The binder, a nanobody (VHH), covered a largely helical surface of SufU, the Fe-S cluster assembly sulfer transfer protein of Pseudostreptobacillus hongkongensis. There the target's N-terminal region met helices and loops from later in the chain, presenting acidic and amide side chains among some basic and hydrophobic ones.

Target sequence: MNLEKLYQQTILEYNRSDLKKEIDDPTDVERGHNPSCGDDLSLVLKIDGNKIVDASFLGNGCAISTASSAILVELIKDKDVDFAKKLVTAFFKMMKSESLTEDERNILGNSEILEITKDMPARIKCSTLSWHSLKVILEKY

Starting binder sequence: QVQLQESGGGLVQPGGSLRLSCAASGTTFAIRGMGWYRQAPGKERELVASITNLGRTNYAESVEGRFTISRDNVKNTLYLQMNSLKPEDTAMYYCRDEYTKSWGQGTQVTVSS

The predicted pose of the binder on its target:
């Protein structure tokens, strides 16, 4: 399977899954809104101490922003805040075409597939939407 | 829902080899990060090796150079080739879907003379 087909399959499968859910007593909600394409997704976290004990997203987004949000919540659930900060840093380095270490590439996990969007102006806003929301949330910690 | 079934464990002498398999059913194996974990009696479950959807691998220091993780996205199967086995490798081995956090039932590996 080539990279383009894996990317397309990834987007499709994450959009078929039932990933949006409400979280009981969330500690953080951050809206991500892209008026250009109508994306309106909120990242929802429950942080207890230094640990992200639950994560989800709510609202309406395009296929790319939905899949990117699903991958993001998959990666940070049950991780500590310090891990999530390293993940966000590595993700934006990747999307800006900055050099990453092997450890930074390993932290990215399944989100590494989203690199394919970095040179596509219409798609990069969708793929980064919830990652910006996470960055804002994490500044409080 | 992803279902995971490990196989290939058994009794082997020190220095021997085994190949573990993990058959995945349900949706799209190809997009999943996967891992092998192990748990010896009285110890916590530990990561042995992981592989991302893009094929990037990572290994515990204790197994690096001896074990090789791989995946077959056509057969929806995760593998662990274990060479130069030591008594310390004796454990129940589990595969894990890192997306759903789902576990298989495990397969026993026993390295003993």
């Amino acid at each position: 399977m080539n990279l383009e087909k894996l990317y397309q399959q990834t987007i499709l499968e994450y959009n078929r899954s039932d990933l949006k859910k409400e979280i009981d007593d969330p500690t953080d909600v951050e809206r991500g809104h892209n008026p250009s394409c109508g994306d309106d997704l909120s990242l929802v976290l429950k942080i207890d101490g230094n640990k992200i004990v639950d994560a989800s997203f709510l609202g309406n987004g395009c296929a790319i922003s939905t899949a990117s949000s699903a991958i993001l919540v998959e990666l940070i659930k049950d991780k500590d805040v310090d891990f999530a900060k390293k993940l966000v840093t590595a993700f934006f380095k990747m999307m800006k075409s900055e050099s990453l270490t092997e450890d930074e590439r390993n932290i990215l996990g399944n989100s590494e597939i989203l690199e394919i969007t970095k040179d596509m102006p219409a798609r990069i806003k969708c793929s980064t939407l919830s990652w910006h929301s996470l960055k804002v949330i994490l500044e409080k910690y | 829902q992803v279902q995971l079934q490990e196989s290939g464990g058994g009794l082997v002498q020190p220095g021997g080899s085994l190949r573990l398999s993990c058959a995945a059913s349900g949706t799209t194996f190809a997009i999943r990060g996967m891992g092998w974990y192990r748990q010896a009696p009285g110890k916590e479950r530990e990561l042995v090796a992981s592989i991302t959807n893009l094929g990037r691998t990572n290994y515990a220091e204790s197994v690096e150079g001896r074990f090789t993780i791989s995946r077959d996205n056509v057969k929806n199967t995760l593998y662990l080739q274990m060479n130069s086995l030591k008594p310390e490798d004796t454990a129940m081995y589990y595969c894990r879907d890192e997306y759903t956090k789902s576990w298989g039932q495990g397969t026993q590996v026993t390295v003993s003379s």

All structures were computed, so every effect on binding is a prediction rather than a measurement. Numbering runs sequentially along each chain and follows no antibody scheme.

At the start, the binder's CDR1 lay against the target's N-terminal helix, with Thr28 hydrogen bonding to target Glu13. CDR2 covered the target stretch from Arg105 to Ile113, and Tyr99 in CDR3 touched target Tyr14 and Glu74. Each trial edited the best design so far, called the parent sequence, and was compared with it.

## Trial 1: Ile31Leu and Glu98Ile

The binder with Ile31Leu in CDR1 and Glu98Ile in CDR3 ranked lower than the parent sequence. Ile31 had rested against target Gln9, Thr10, Glu13 and Tyr14 and made a backbone hydrogen bond to target Asn110, whereas Glu98 had no consistent partner. The variant could not be placed reliably on the target, so neither edit could be singled out, and both were dropped.

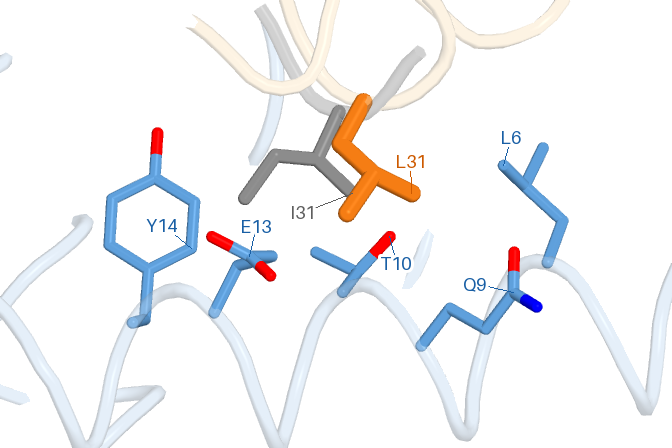
Ile31Leu near target Gln9, Thr10, Glu13 and Tyr14, with the old side chain gray, the new one orange and target residues blue. Dashes in these pictures mark polar contacts in a single prediction; only those that persist from model to model count as bonds in the text.

## Trial 2: Ile31Leu and Thr52Pro

Pairing Ile31Leu with Thr52Pro in CDR2 was predicted to weaken binding. Thr52 had sat against target Gly109, and the new contacts were uncertain. Proline may have distorted CDR2, or leucine, which branches farther from the backbone than isoleucine, may have fitted the target helix poorly. The parent sequence stayed as it was.

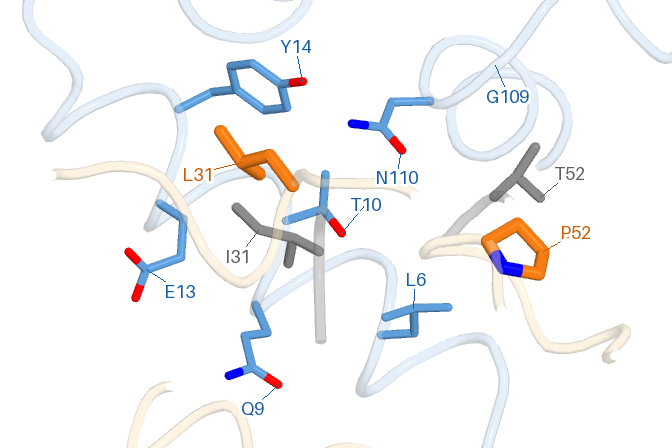
Ile31Leu and Thr52Pro with target Gln9, Thr10, Glu13, Tyr14, Gly109 and Asn110.

## Trial 3: Gly33Arg and Asn53Pro

Gly33Arg in CDR1 and Asn53Pro in CDR2 together ranked lower and were discarded. Both original residues had made backbone hydrogen bonds to target Asn110, and Asn53 also lay against it. No dependable complex emerged. A bulky arginine could have crowded this close approach, and proline, lacking a backbone NH, could have disturbed its hydrogen bonding.

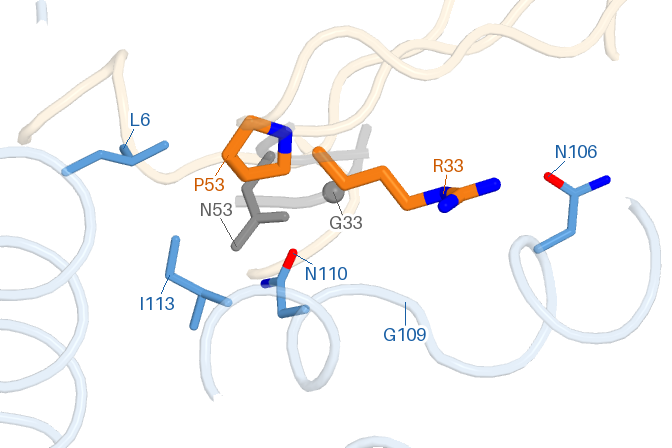
Gly33Arg and Asn53Pro with target Asn106, Gly109, Asn110 and Ile113.

## Trial 4: Thr27Asn and Leu54Arg

With Thr27Asn in CDR1 and Leu54Arg in CDR2, the binder was predicted to bind more weakly. Thr27 had only grazed target Glu13, but Leu54 had nestled against target Glu112 and Ile113. Putting a charge into that nonpolar contact seemed the likelier cause, although the variant's placement was too uncertain to tell. Neither edit was kept.

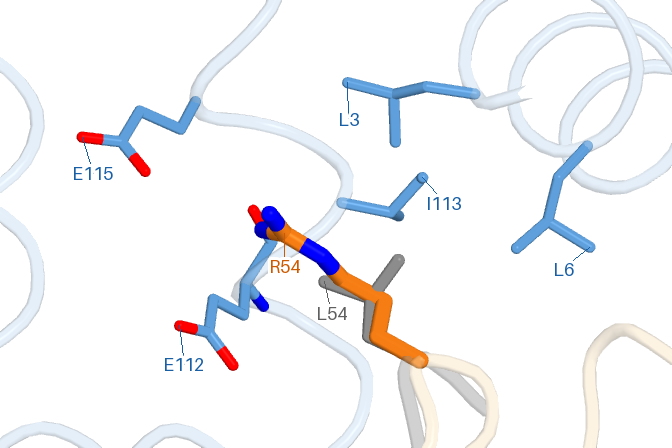
Leu54Arg, laid onto the parent's pose, near target Leu3, Leu6, Glu112 and Ile113.

## Trial 5: Asn53Arg and Tyr99Asp

The combination of Asn53Arg and Tyr99Asp ranked lower and was set aside. It replaced a partner of target Asn110 and removed the ring that had lain against target Tyr14 and Glu74. The model settled on no clear arrangement. Aspartate may have been repelled by target Glu74, and arginine may have been too long for binder position 53.

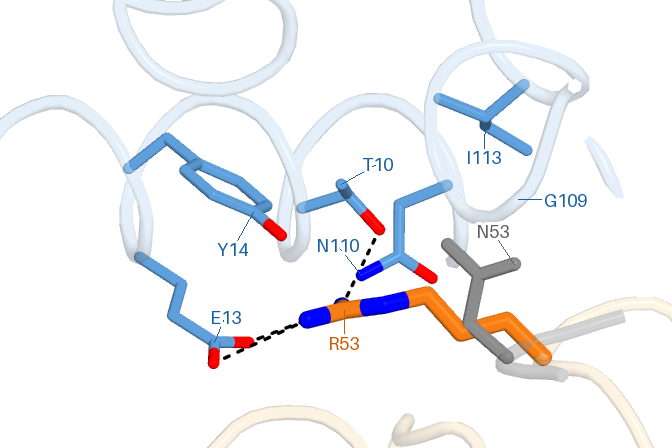
Asn53Arg with target Thr10, Glu13, Tyr14, Asn110 and Ile113.

## Trial 6: Arg56Lys

The single CDR2 edit Arg56Lys was predicted to weaken binding. Arg56 had formed a salt bridge with target Glu112 and leaned on target Asn106 and Arg105, despite the latter's like charge. Lysine kept the charge but yielded no trustworthy pose, suggesting that arginine's reach and flat guanidinium group mattered too. Arg56 stayed.

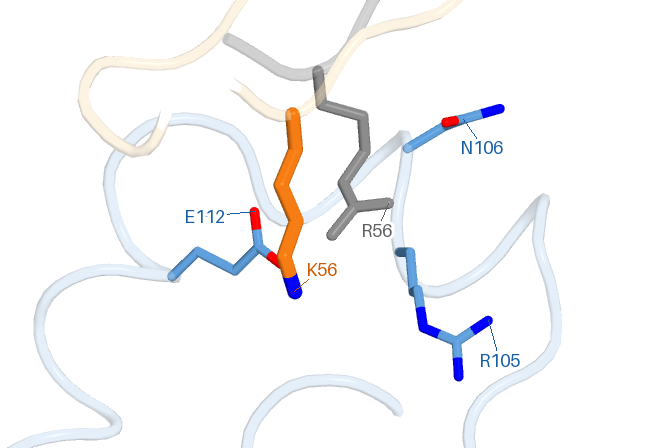
Arg56Lys beside target Arg105, Asn106 and Glu112.

## Trial 7: Thr52Leu and Asn53Thr

A variant carrying Thr52Leu and Asn53Thr ranked lower, leaving the parent sequence unchanged. The original pair had met target Gly109 and Asn110, and the new contacts could not be established. Leucine added nonpolar bulk and threonine removed an amide, either of which might have suited this polar spot poorly.

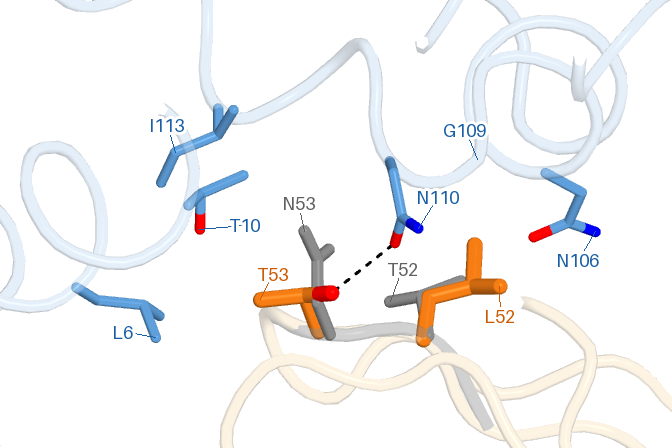
Thr52Leu and Asn53Thr with target Thr10, Asn106, Gly109 and Asn110.

## Trial 8: Ile31Val and Gly33Ala

The CDR1 edits Ile31Val and Gly33Ala were predicted to strengthen binding greatly. Val31 gave up isoleucine's contact with target Tyr14 but kept those with Gln9, Thr10 and Glu13, along with the backbone hydrogen bond to Asn110. Ala33 lost glycine's backbone bond to target Asn110 and only brushed that residue and Glu74.

The gains appeared elsewhere. Binder Arg32 formed a salt bridge with target Glu13, binder Asn53 hydrogen bonded to target Thr10, and binder Arg56 settled against target Glu112. These small changes in bulk may have reseated the loops, though their separate contributions were unknown. Both edits entered the parent sequence.

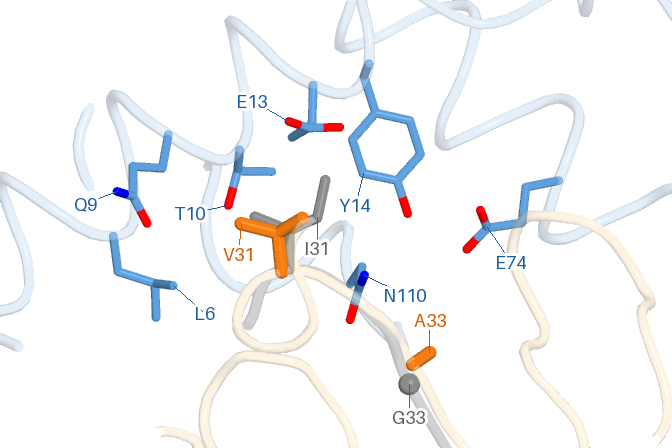
Ile31Val and Gly33Ala with target Gln9, Thr10, Glu13, Tyr14, Glu74 and Asn110.

## Trial 9: Asn53Ile

Asn53Ile alone ranked far lower and was not kept. Isoleucine retained the backbone bond to target Asn110 and touched target Thr10, Asn110 and Ile113, but could not reproduce asparagine's hydrogen bond to Thr10. Hydrogen bonds also vanished from binder Thr28 to target Glu13, binder Val31 to target Asn110, and binder Tyr99 to the backbone of target Ser17. The amide thus appeared to help align the wider interface in a way that hydrophobic contact could not.

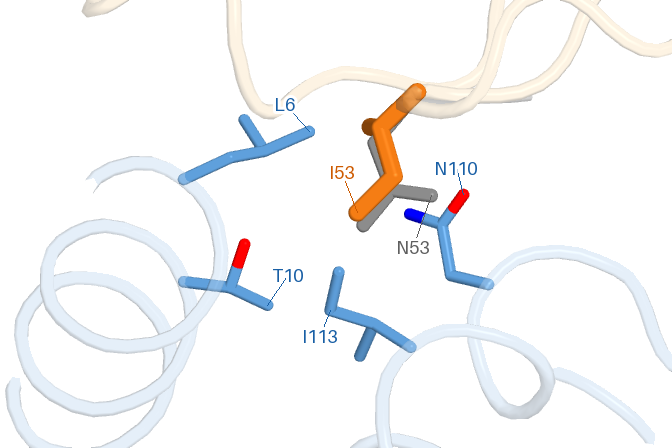
Asn53Ile among target Leu6, Thr10, Asn110 and Ile113.

## Trial 10: Thr28Arg and Tyr99Phe

After Thr28Arg and Tyr99Phe, the binder was predicted to bind much more weakly. Thr28 had hydrogen bonded to target Glu13. In this parent, Tyr99 lay against target Tyr14 and Ser17 and hydrogen bonded to the target backbone at Glu13 and Ser17. Losing the tyrosine hydroxyl or adding arginine's bulk could each have been responsible, but there was no reliable structure to consult. Both edits were dropped.

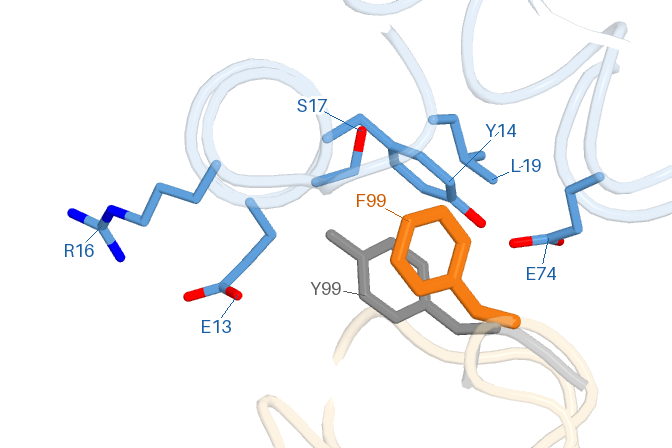
Tyr99Phe, laid onto the parent's pose, near target Glu13, Tyr14, Ser17 and Glu74.

## Trial 11: Thr52His and Asn53Ser

Thr52His with Asn53Ser ranked far lower and was not carried forward. His52 stayed against target Gly109 and added a hydrogen bond to target Glu112. Ser53 bonded to target Asn110 but no longer to Thr10. Binder Leu54 gained contact with target Leu6, while binder Arg56 stopped packing against target Glu112 and binder Tyr99 lost its bond to the target's Ser17 backbone. The missing Thr10 bond echoed Asn53Ile and suggested that serine was too short, although histidine may have contributed.

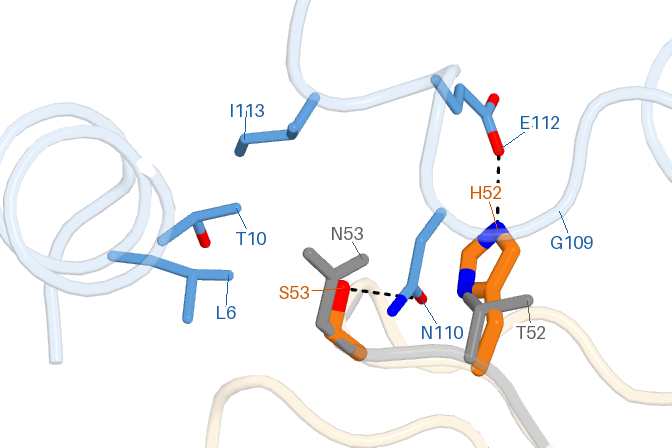
Thr52His and Asn53Ser with target Thr10, Gly109, Asn110 and Glu112.

## Trial 12: Thr28Asn

Thr28Asn left predicted binding essentially unchanged. Asparagine exchanged the hydrogen bond to target Glu13 for one to target Gln9 while still touching Glu13, and binder Leu54 picked up target Leu6. One polar contact along the helix apparently substituted for another. The parent sequence retained Thr28.

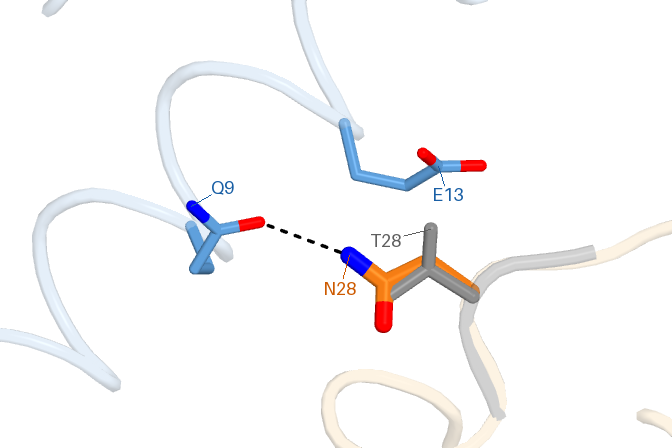
Thr28Asn beside target Gln9 and Glu13.

## Trial 13: Thr57Pro and Lys101Arg

With Thr57Pro in CDR2 and Lys101Arg in CDR3, the binder was predicted to bind more tightly. Position 57 only skimmed target Asn106, before and after. Lys101 had scarcely reached target Glu74, whereas Arg101 hydrogen bonded to the target backbone at Glu74 and Lys77, lay against Lys77 and formed a salt bridge with target Asp78. These contacts pointed to arginine, though proline could have helped by stiffening its loop. Both edits joined the parent sequence.

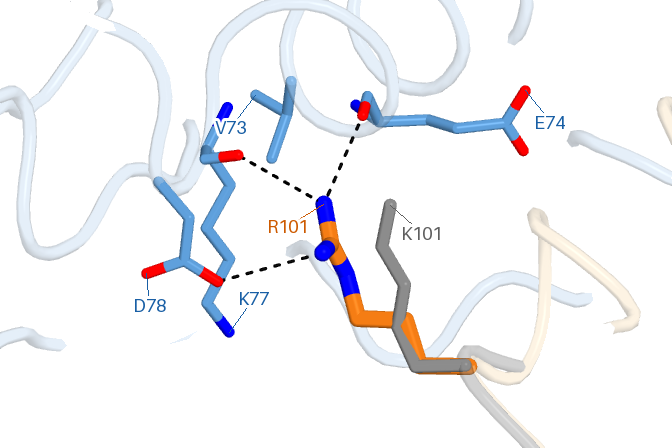
Lys101Arg with target Val73, Glu74, Lys77 and Asp78.

## Trial 14: Asn53Gln and Arg56Tyr

Together, Asn53Gln and Arg56Tyr were predicted to weaken binding sharply. Asn53 had linked target Thr10 and Asn110, and Arg56 by now formed salt bridges with target Glu102 and Glu112. The variant found no convincing position on the target. Tyrosine could not supply salt bridges, and glutamine's extra methylene may have carried the amide past its partners. Neither edit was retained.

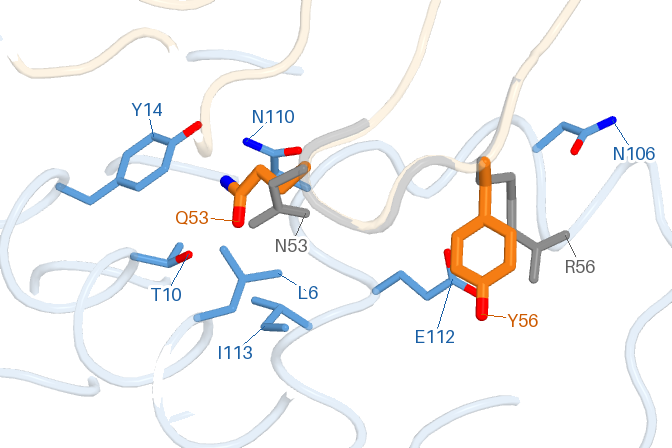
Asn53Gln and Arg56Tyr, laid onto the parent's pose, near target Thr10, Asn106, Asn110 and Glu112.

## Trial 15: Arg32Tyr and Arg101Tyr

The variant with Arg32Tyr in CDR1 and Arg101Tyr in CDR3 ranked far lower. Tyr32 replaced the salt bridge to target Glu13 with a hydrogen bond and touched target Tyr14, while Tyr101 made no lasting contact. Binder Asn53 also lost its bond to target Thr10, and binder Arg56 its packing against target Glu112. Neutral rings seemed poor substitutes for positive charges facing acidic residues, though the cost could not be divided between them. Both arginines stayed.

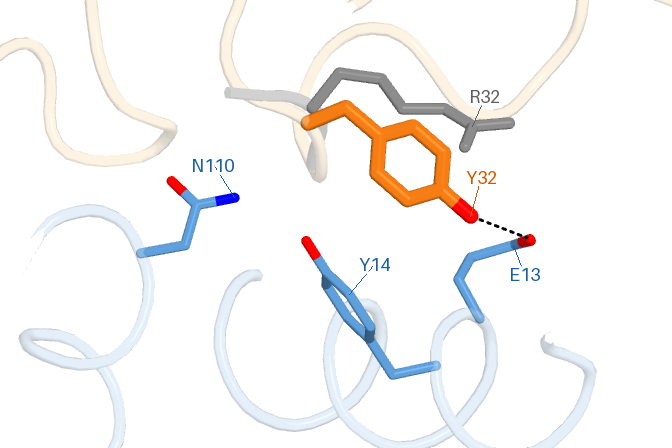
Arg32Tyr near target Glu13, Tyr14 and Asn110.

## Trial 16: Thr52Asn

On its own, Thr52Asn ranked higher and was adopted. Asparagine preserved threonine's contact with target Gly109 and added hydrogen bonds to that residue's backbone and to target Glu112. Its compact amide probably reached partners that threonine could not. Histidine had also reached Glu112, but without the Gly109 bond and alongside Asn53Ser.

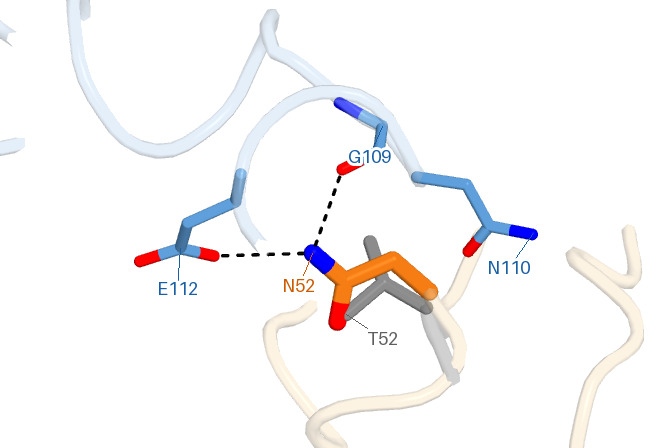
Thr52Asn beside target Gly109, Asn110 and Glu112.

## The resulting design

The best design carried Ile31Val, Gly33Ala, Thr52Asn, Thr57Pro and Lys101Arg. It ranked far higher than the start, and its interface was predicted with confidence.

Final binder sequence: QVQLQESGGGLVQPGGSLRLSCAASGTTFAVRAMGWYRQAPGKERELVASINNLGRPNYAESVEGRFTISRDNVKNTLYLQMNSLKPEDTAMYYCRDEYTRSWGQGTQVTVSS

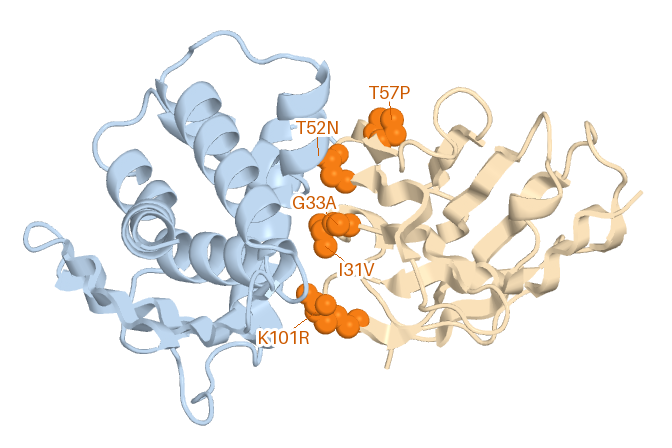
The whole final complex, with the target pale blue, the binder pale orange and side chains that differ from the start as orange spheres.

## What the target favored

At the center of the interface, the predictions favored compact amides: binder Asn53 between target Thr10 and Asn110, and binder Asn52 facing target Gly109 and Glu112. Every variant that replaced Asn53 ranked lower, although only isoleucine was tested alone. In CDR1 they favored the small pair Val31 and Ala33, while position 28 accepted either threonine or asparagine.

Around that center, they favored arginines facing acidic residues: binder Arg32 at target Glu13, binder Arg56 at target Glu102 and Glu112, and binder Arg101 at target Asp78. The best design also kept hydrophobic Leu54 against target Ile113, and Tyr99, which lay against target Tyr14 and hydrogen bonded to the target backbone.

The predictions argued most directly against isoleucine at binder position 53 and lysine at 56. On the weaker evidence of paired edits, they also disfavored leucine at 31, bulky residues at 28, 33 or 52, proline at 52 or 53, a charge at 54, replacing Tyr99, and exchanging the interface arginines for tyrosine.